The target is a tail assembly chaperone from Lactobacillaceae, possibly just one domain of the full protein. Its binding site spans helices and adjoining loops, and mixes aromatic and aliphatic side chains with asparagines and acidic residues.

Target sequence: MLKLDLRNKDGKVEHFQETFVPALKLIEGLKLTPENFPDLDESDWMEKNAEFMASCFEDKSVTKQRILDGVAAWDFNKVFNTFNQQLFGIDPKKVAASESAEKKH

Starting binder, an antibody Fv: VH: EVQLVQSGAEVKKPGSSVKVSCKASGYFFTFFPIHWVRQAPGQGLEWIGYIEQLLGDKKYAQKFQGRVTLTSDKSTSTAYMELSSLRSEDTAVYYCARLKSGKHRRLVWGQGTTVTVSS VL: DIQMTQSPSSLSASVGDRVTITCRASEHIGKSLSWYQQKPGKVPKLLIYNADKLDEGVPSRFSGSGSGTDFTLTISSLQPEDVATYYCQHNDYKLLTFGQGTRLEIK

Structure prediction before any mutation:
Amino acid sequence: MLKLDLRNKDGKVEHFQETFVPALKLIEGLKLTPENFPDLDESDWMEKNAEFMASCFEDKSVTKQRILDGVAAWDFNKVFNTFNQQLFGIDPKKVAASESAEKKH
Amino acid sequence: EVQLVQSGAEVKKPGSSVKVSCKASGYFFTFFPIHWVRQAPGQGLEWIGYIEQLLGDKKYAQKFQGRVTLTSDKSTSTAYMELSSLRSEDTAVYYCARLKSGKHRRLVWGQGTTVTVSS
Amino acid sequence: DIQMTQSPSSLSASVGDRVTITCRASEHIGKSLSWYQQKPGKVPKLLIYNADKLDEGVPSRFSGSGSGTDFTLTISSLQPEDVATYYCQHNDYKLLTFGQGTRLEIK
């Protein structure tokens, strides 16, 4: 299950989730490496990853721009890491802990 | 901008272990492998291995296989290198390094951690 | 596994001399080769990337050439500040292979 919390224009936190993500997204995520995209600079990487995150949601309101606007700058690494833990299922203990991700109001 | 900040110098006895930390600032620690390289006094740069943080994929240079363990903690953006069964020949400056994204393939280096192995 | 072999391992030259350092890869690497300069107590600094492209801020007296297995770093007119150890490096994203280094000194 994917969960993503995004702040909207009114300052309220909207909660998005996906209960089914195609296995194709695992392949796409594993290929999203600097080795495969050597010409991208660091800001391009932020946008590329936001685009990939959005692509994992069937809800079309979850867009690259929505993610970039809705995640605080200082939280982006944490949100990105939580997303990848959810997508790849890397740590059952951390996955269980991260399912209760903090909500801001 | 990526910066790599390493833990401080260590003095160790033969047969012991050392664990060096490397904290990354900036974005996307998870996708960028951290490489470890050492340099003994008056010697060249010697690659130890890498760790990729997303899935924990790692590779060690054959010389270090069985003595080195690379780990990372995504929540703190920190990579670790542990070298066991230390010998005097392991006296060196230990660096972490990461490729900066872009066509230049520039390495971003940590400041280095001096490990001295003596009785 | 690719080995990088530099030659010479050390050399002394006078200010103003043309200096040439070579690097040989044990297999074809195209132009995936970088040259680094390291001064004592400092981390290595990139000089040349993609075999022949000068990094920003690097003096134009430095140049690189080669492709495949044989590569050359040239300093057209040696300056006192060029005293350093020079490394060639093959860029595989998951393997960093360095040459053994060339120590350059002023006579």

Nothing here is measured: all structures and effects on binding are model predictions. Binder residues are marked HC (heavy chain) or LC (light chain) and numbered sequentially along each chain, while unmarked residues belong to the target. Each variant is compared with the template, the best design up to that point.

## HC 30 and 54

HC Thr30 in CDR-H1 hydrogen-bonds to Asn81, and HC Leu54 in CDR-H2 rests against Asn84 and Phe88. Is HC Thr30Ser + Leu54Asp positive, negative or null for affinity?

Negative, the model predicts, and it finds no reliable pose. A carboxylate beside the Phe88 ring is a plausible cause, though the two changes cannot be separated.

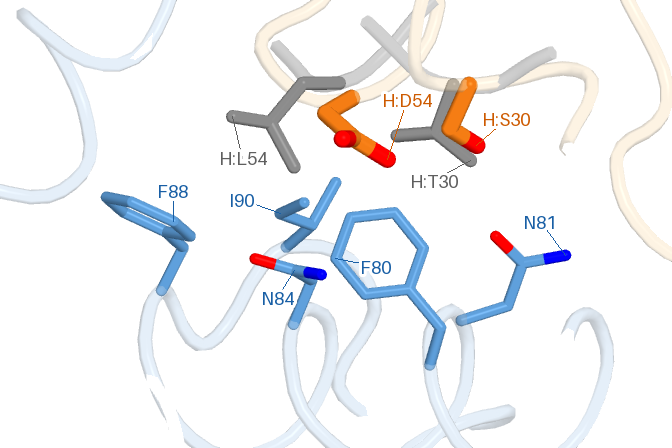
HC Thr30Ser + Leu54Asp laid onto the template's pose near Asn81, Asn84 and Phe88, with old side chains gray, new ones orange and target residues blue. Only one of the repeated predictions is pictured each time, with dashes for its possible hydrogen bonds; some don't hold up in repeat predictions, and the text doesn't count them.

## HC 31, 32 and 102

In CDR-H1, HC Phe31 touches Asn49 and Phe80, and HC Phe32 touches Pro34 and Trp45. HC Gly102 in CDR-H3 makes backbone hydrogen bonds with Pro38 and Leu40. What's the binding verdict on HC Phe31Tyr + Phe32Tyr + Gly102Asp?

Unfavorable: weaker predicted binding, with no dependable placement. The added hydroxyls may crowd the interface, or the aspartate may disturb the backbone pairing next to acidic Asp39 and Asp41.

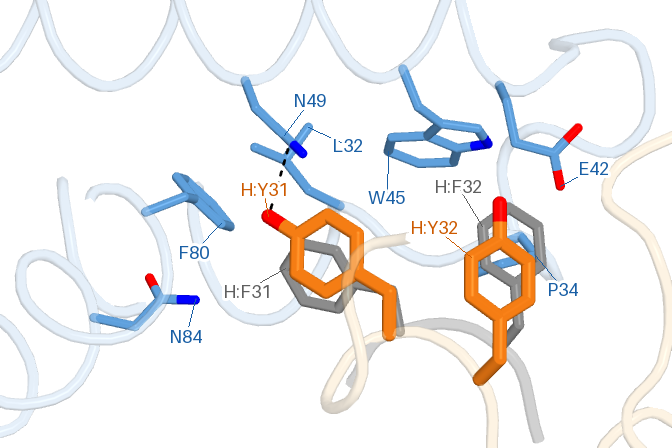
HC Phe31Tyr + Phe32Tyr near Pro34, Trp45, Asn49 and Phe80.

## HC 55 and 105

HC Leu55 in CDR-H2 nestles against Leu30, Phe88 and Ile90, while HC Arg105 in CDR-H3 only grazes Pro38. What happens to binding with HC Leu55Trp + Arg105Ile?

It is expected to deteriorate, and the pose becomes uncertain. Tryptophan may be too bulky here, but losing a positive charge near an acidic loop could also matter.

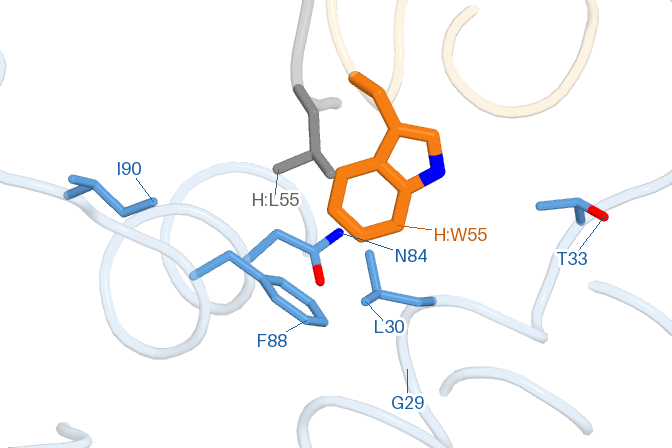
HC Leu55Trp near Leu30, Phe88 and Ile90.

## HC 28

HC Phe28 in CDR-H1 lies against Trp45, Met46 and Phe76. Does HC Phe28Ile compromise binding?

No, it is predicted to roughly match the template, which stays in place. Isoleucine touches Phe76, Asn77 and Phe80, while HC Phe31 gains Trp45 and HC Ser101 bonds to the Glu42 backbone. The contacts gained seem to offset those lost.

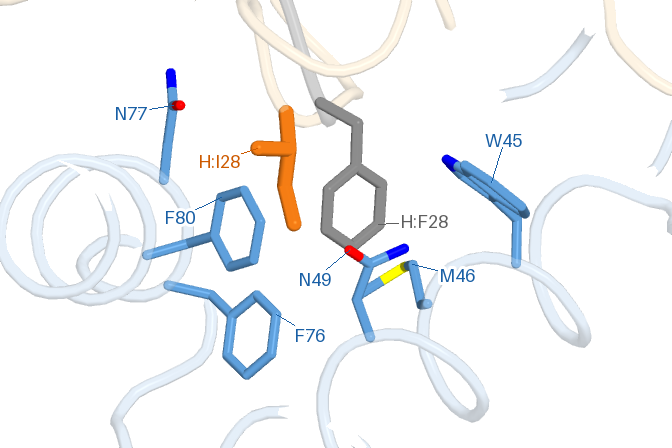
HC Phe28Ile among Trp45, Met46, Phe76, Asn77 and Phe80.

## HC 54

HC Leu54 leans on Asn84 and Phe88. How does HC Leu54Gln rate for affinity: positive, negative or null?

Negative, by prediction, and no convincing pose emerges. This lone change, like the earlier variant with aspartate, suggests that the surface around Phe88 prefers a nonpolar partner at HC 54.

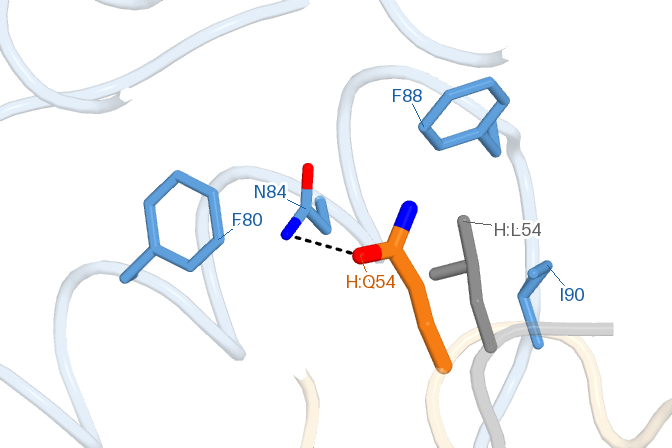
HC Leu54Gln near Phe80, Asn84, Phe88 and Ile90.

## HC 31 and 101

HC Phe31 contacts Asn49 and Phe80, and HC Ser101 in CDR-H3 hydrogen-bonds to Glu42 and the Leu40 backbone. What's the verdict on HC Phe31Gln + Ser101Ala?

Very favorable: predicted binding is much stronger, and this becomes the template. Glutamine packs against Trp45 and hydrogen-bonds to Asn49 and the Leu32 backbone. Alanine fits against Asp41 and Glu42, bonding to the latter through its backbone. HC Thr30 loses its bond to Asn81, and HC Leu54 leaves Asn84. The amide may satisfy polar groups that a phenyl ring cannot, though the credit belongs to the pair.

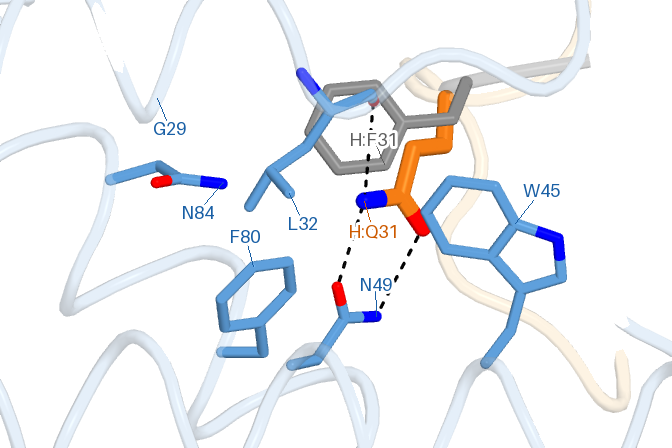
HC Phe31Gln near Leu32, Trp45, Asn49 and Phe80.

## HC 31

HC Gln31 now links Leu32, Trp45 and Asn49. What happens to binding when the binder carries HC Gln31Pro?

The model expects it to weaken. Proline merely brushes Leu32 and the pose moves, with HC Leu54 regaining Asn84 and HC Phe28 losing Phe80. Glutamine's reach and hydrogen bonds probably matter, although proline may also distort the loop.

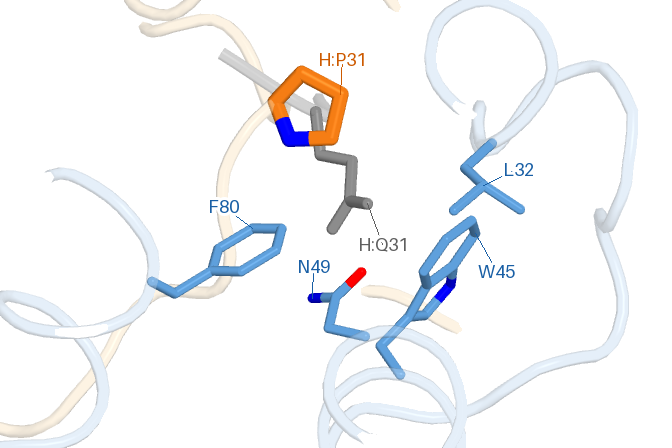
HC Gln31Pro near Leu32, Trp45 and Asn49.

## HC 55 and 101

HC Leu55 touches Leu30 in this template, and HC Ala101 sits against Asp41 and Glu42. Does HC Leu55Asn + Ala101Lys compromise binding?

Yes, severely in the prediction, which yields no trustworthy pose. Lysine looks complementary to those acids but may not fit where alanine does. Asparagine also offers Leu30 less nonpolar surface.

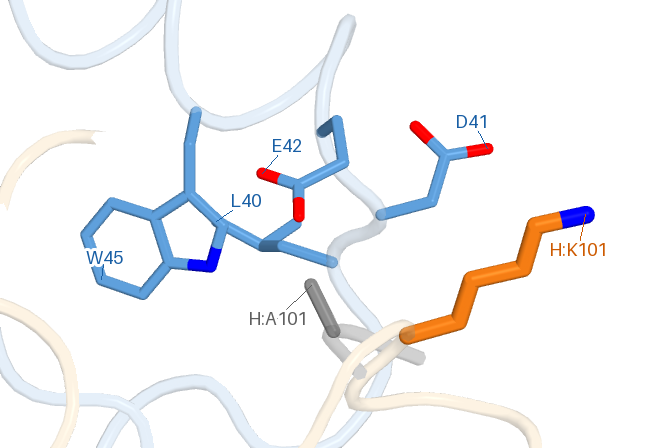
HC Ala101Lys near Leu40, Asp41, Glu42 and Trp45.

## HC 28 in a new setting

HC Phe28 now lies against Phe80, Asn81 and Asn84. Is HC Phe28Ile positive, negative or null here?

Positive, according to the model, and the change is carried forward. Isoleucine contacts Asn77 and Phe80. The same change was neutral earlier, so its value apparently depends on the rest of the interface. The compact side chain may suit the loop's new position, though the contacts alone do not explain the gain.

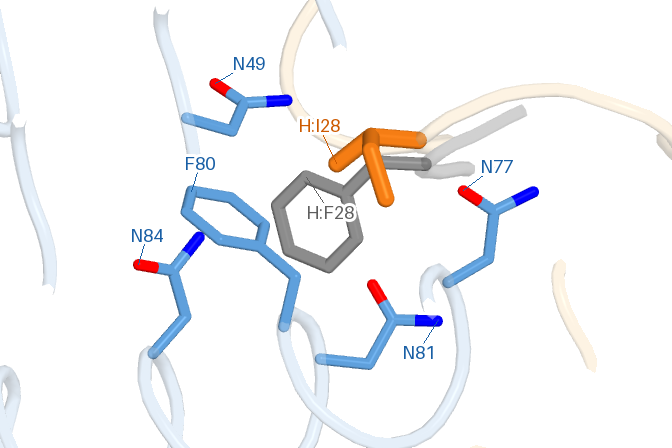
HC Phe28Ile near Asn77, Phe80, Asn81 and Asn84.

## HC 28, 32 and 103

HC Ile28 meets Asn77 and Phe80, HC Phe32 meets Pro34 and Trp45, and HC Lys103 in CDR-H3 meets Asp39. What's the verdict on HC Ile28Trp + Phe32Leu + Lys103Val?

Strongly unfavorable: much weaker predicted binding. The pose shifts, and tryptophan makes a backbone hydrogen bond to Asn77 without the Phe80 packing. Leucine keeps Pro34 but loses Trp45, valine meets Asp39 without a charge, and HC Leu55 leaves Leu30. New contacts from HC Tyr27 and HC Phe29 apparently cannot make up for these losses.

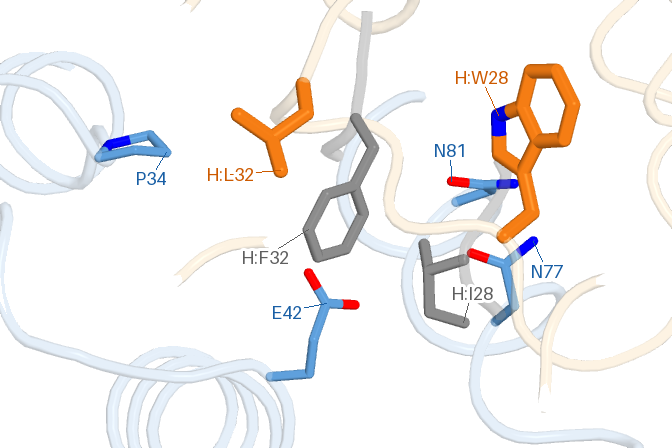
HC Ile28Trp + Phe32Leu near Pro34, Glu42, Asn77 and Asn81, with the old binder laid onto the new pose.

## HC 30 and 55, LC 94

HC Thr30 hardly reaches Asn84, HC Leu55 rests on Leu30, and LC Lys94 in CDR-L3 forms a salt bridge with Glu35. What happens to binding with HC Thr30Ile + HC Leu55Lys + LC Lys94Arg?

It is predicted to improve, and the trio enters the template. Isoleucine packs against Asn84 and Phe88, lysine keeps the Leu30 contact, presumably through its hydrocarbon stem, and arginine preserves the salt bridge.

As the pose adjusts, the backbones of HC Gly26 and HC Tyr27 bond to Asn77 and Asn81, respectively. HC Ile28 trades Asn77 for Asn49, and HC Ala101 leaves Asp41. Extra nonpolar contact at Phe88 may help, but no change is tested alone.

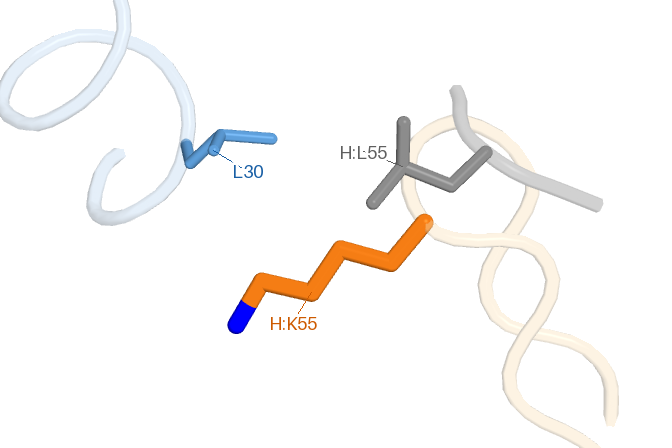
HC Leu55Lys beside Leu30.

## HC 55 and LC 93

HC Lys55 lies along Leu30, and LC Tyr93 in CDR-L3 covers Pro34 and Glu35. Does HC Lys55Ser + LC Tyr93Asp compromise binding?

Yes, the predicted loss is large. Serine holds no lasting contact, while aspartate gives up Pro34 and brings negative charge close to Glu35. HC Tyr27 also loses Asn81, and HC Ile30 loses Phe88. Repulsion and reduced packing probably both contribute.

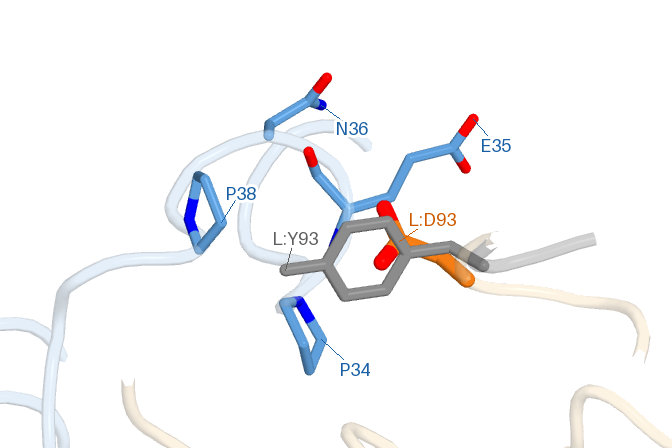
LC Tyr93Asp near Pro34, Glu35, Asn36 and Pro38.

## HC 52, LC 55 and 95

HC Glu52 in CDR-H2, LC Asp55 in CDR-L2 and LC Leu95 in CDR-L3 have no persistent target contact. Is HC Glu52Leu + LC Asp55Glu + LC Leu95Tyr positive, negative or null for affinity?

Strongly negative, as modelled. The new leucine just skims Thr33, the other two stay clear of the target, and HC Tyr27 loses its bond to Asn81. These contacts hardly explain so large a drop; altered support for the loops is one possibility.

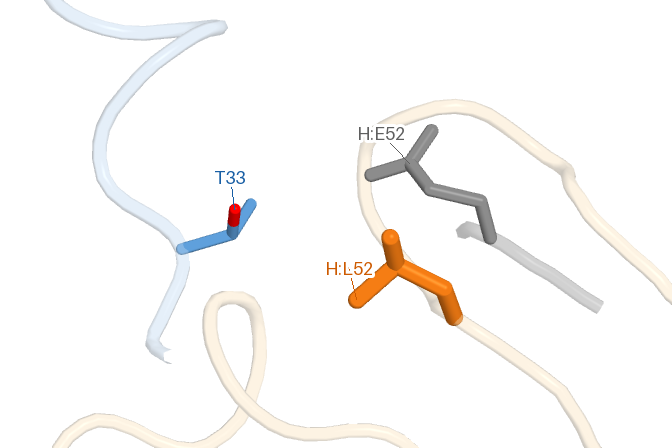
HC Glu52Leu near Thr33.

## HC 27, 28 and 32

HC Tyr27 bonds to Asn81 through its backbone, HC Ile28 touches Asn49 and Phe80, and HC Phe32 touches Pro34 and Trp45. What's the verdict on HC Tyr27Lys + Ile28Pro + Phe32Lys?

Very unfavorable: far weaker predicted binding and no credible pose. Proline could reshape CDR-H1, and lysine at HC 32 would put a charge against nonpolar rings, but individual effects are unresolved.

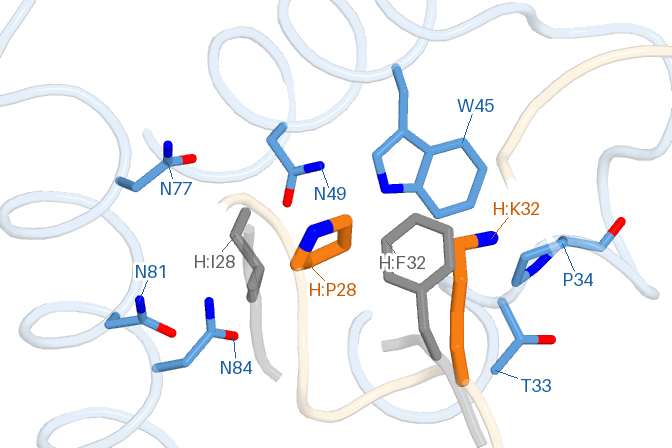
HC Ile28Pro + Phe32Lys laid onto the template's pose near Pro34, Trp45, Asn49 and Asn81.

## HC 53

HC Gln53 in CDR-H2 makes no sustained contact with the target. What happens to binding with HC Gln53Pro?

It is expected to decline. Proline makes no lasting contact either, and HC Phe29 gains a backbone hydrogen bond to Asn81. That does not account for the loss, which might reflect strain in the loop carrying HC Leu54 and HC Lys55.

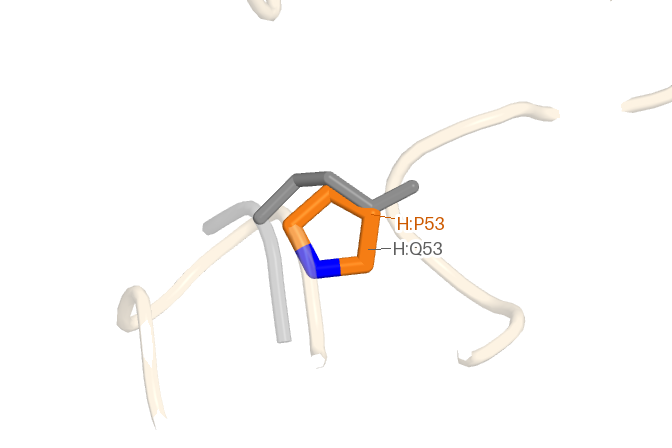
HC Gln53Pro, with no target residue close enough to be drawn.

## What does this target want from a binder?

The best design carries HC Phe28Ile + Thr30Ile + Phe31Gln + Leu55Lys + Ser101Ala and LC Lys94Arg. It has a confidently modelled interface and is predicted to bind far better than the start.

Its sequence: VH: EVQLVQSGAEVKKPGSSVKVSCKASGYIFIQFPIHWVRQAPGQGLEWIGYIEQLKGDKKYAQKFQGRVTLTSDKSTSTAYMELSSLRSEDTAVYYCARLKAGKHRRLVWGQGTTVTVSS VL: DIQMTQSPSSLSASVGDRVTITCRASEHIGKSLSWYQQKPGKVPKLLIYNADKLDEGVPSRFSGSGSGTDFTLTISSLQPEDVATYYCQHNDYRLLTFGQGTRLEIK

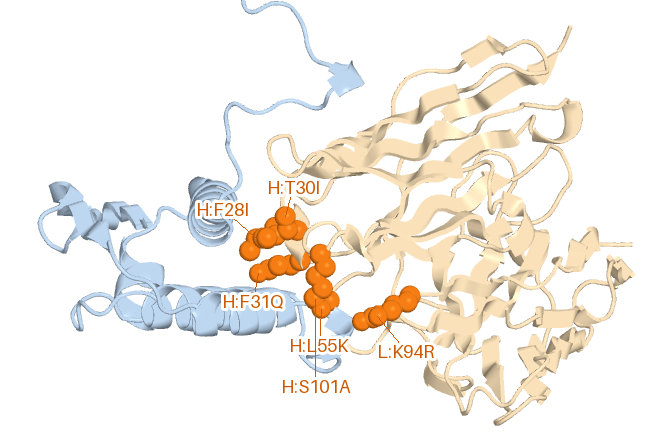
The final complex, with the target pale blue, the binder pale orange and side chains that differ from the start as orange spheres.

The predictions favor a CDR-H1 that mixes nonpolar packing with hydrogen bonds: isoleucine at HC 28 against Phe80, isoleucine at HC 30 against Phe88, glutamine at HC 31 bonding to Trp45 and Asn49, and phenylalanine at HC 32 against Pro34 and Trp45. In CDR-H2, they favor leucine at HC 54 and a side chain at HC 55 with enough aliphatic length to meet Leu30.

Along the acidic stretch, the favored design keeps HC 101 and HC 102 small, with the CDR-H3 backbone bonding to Pro38 and Leu40. HC Arg98 pairs with Glu42, LC Arg94 pairs with Glu35, and LC Tyr93 covers Pro34.

The clearest things to avoid, from single changes, are a polar replacement at HC 54 and proline at HC 31 or HC 53. Combined changes also caution against replacing HC Phe32, placing tryptophan or a short polar residue at HC 55, enlarging HC 101 or HC 102, and adding an acid near Glu35. Even residues that do not touch the target can be costly to change in these predictions.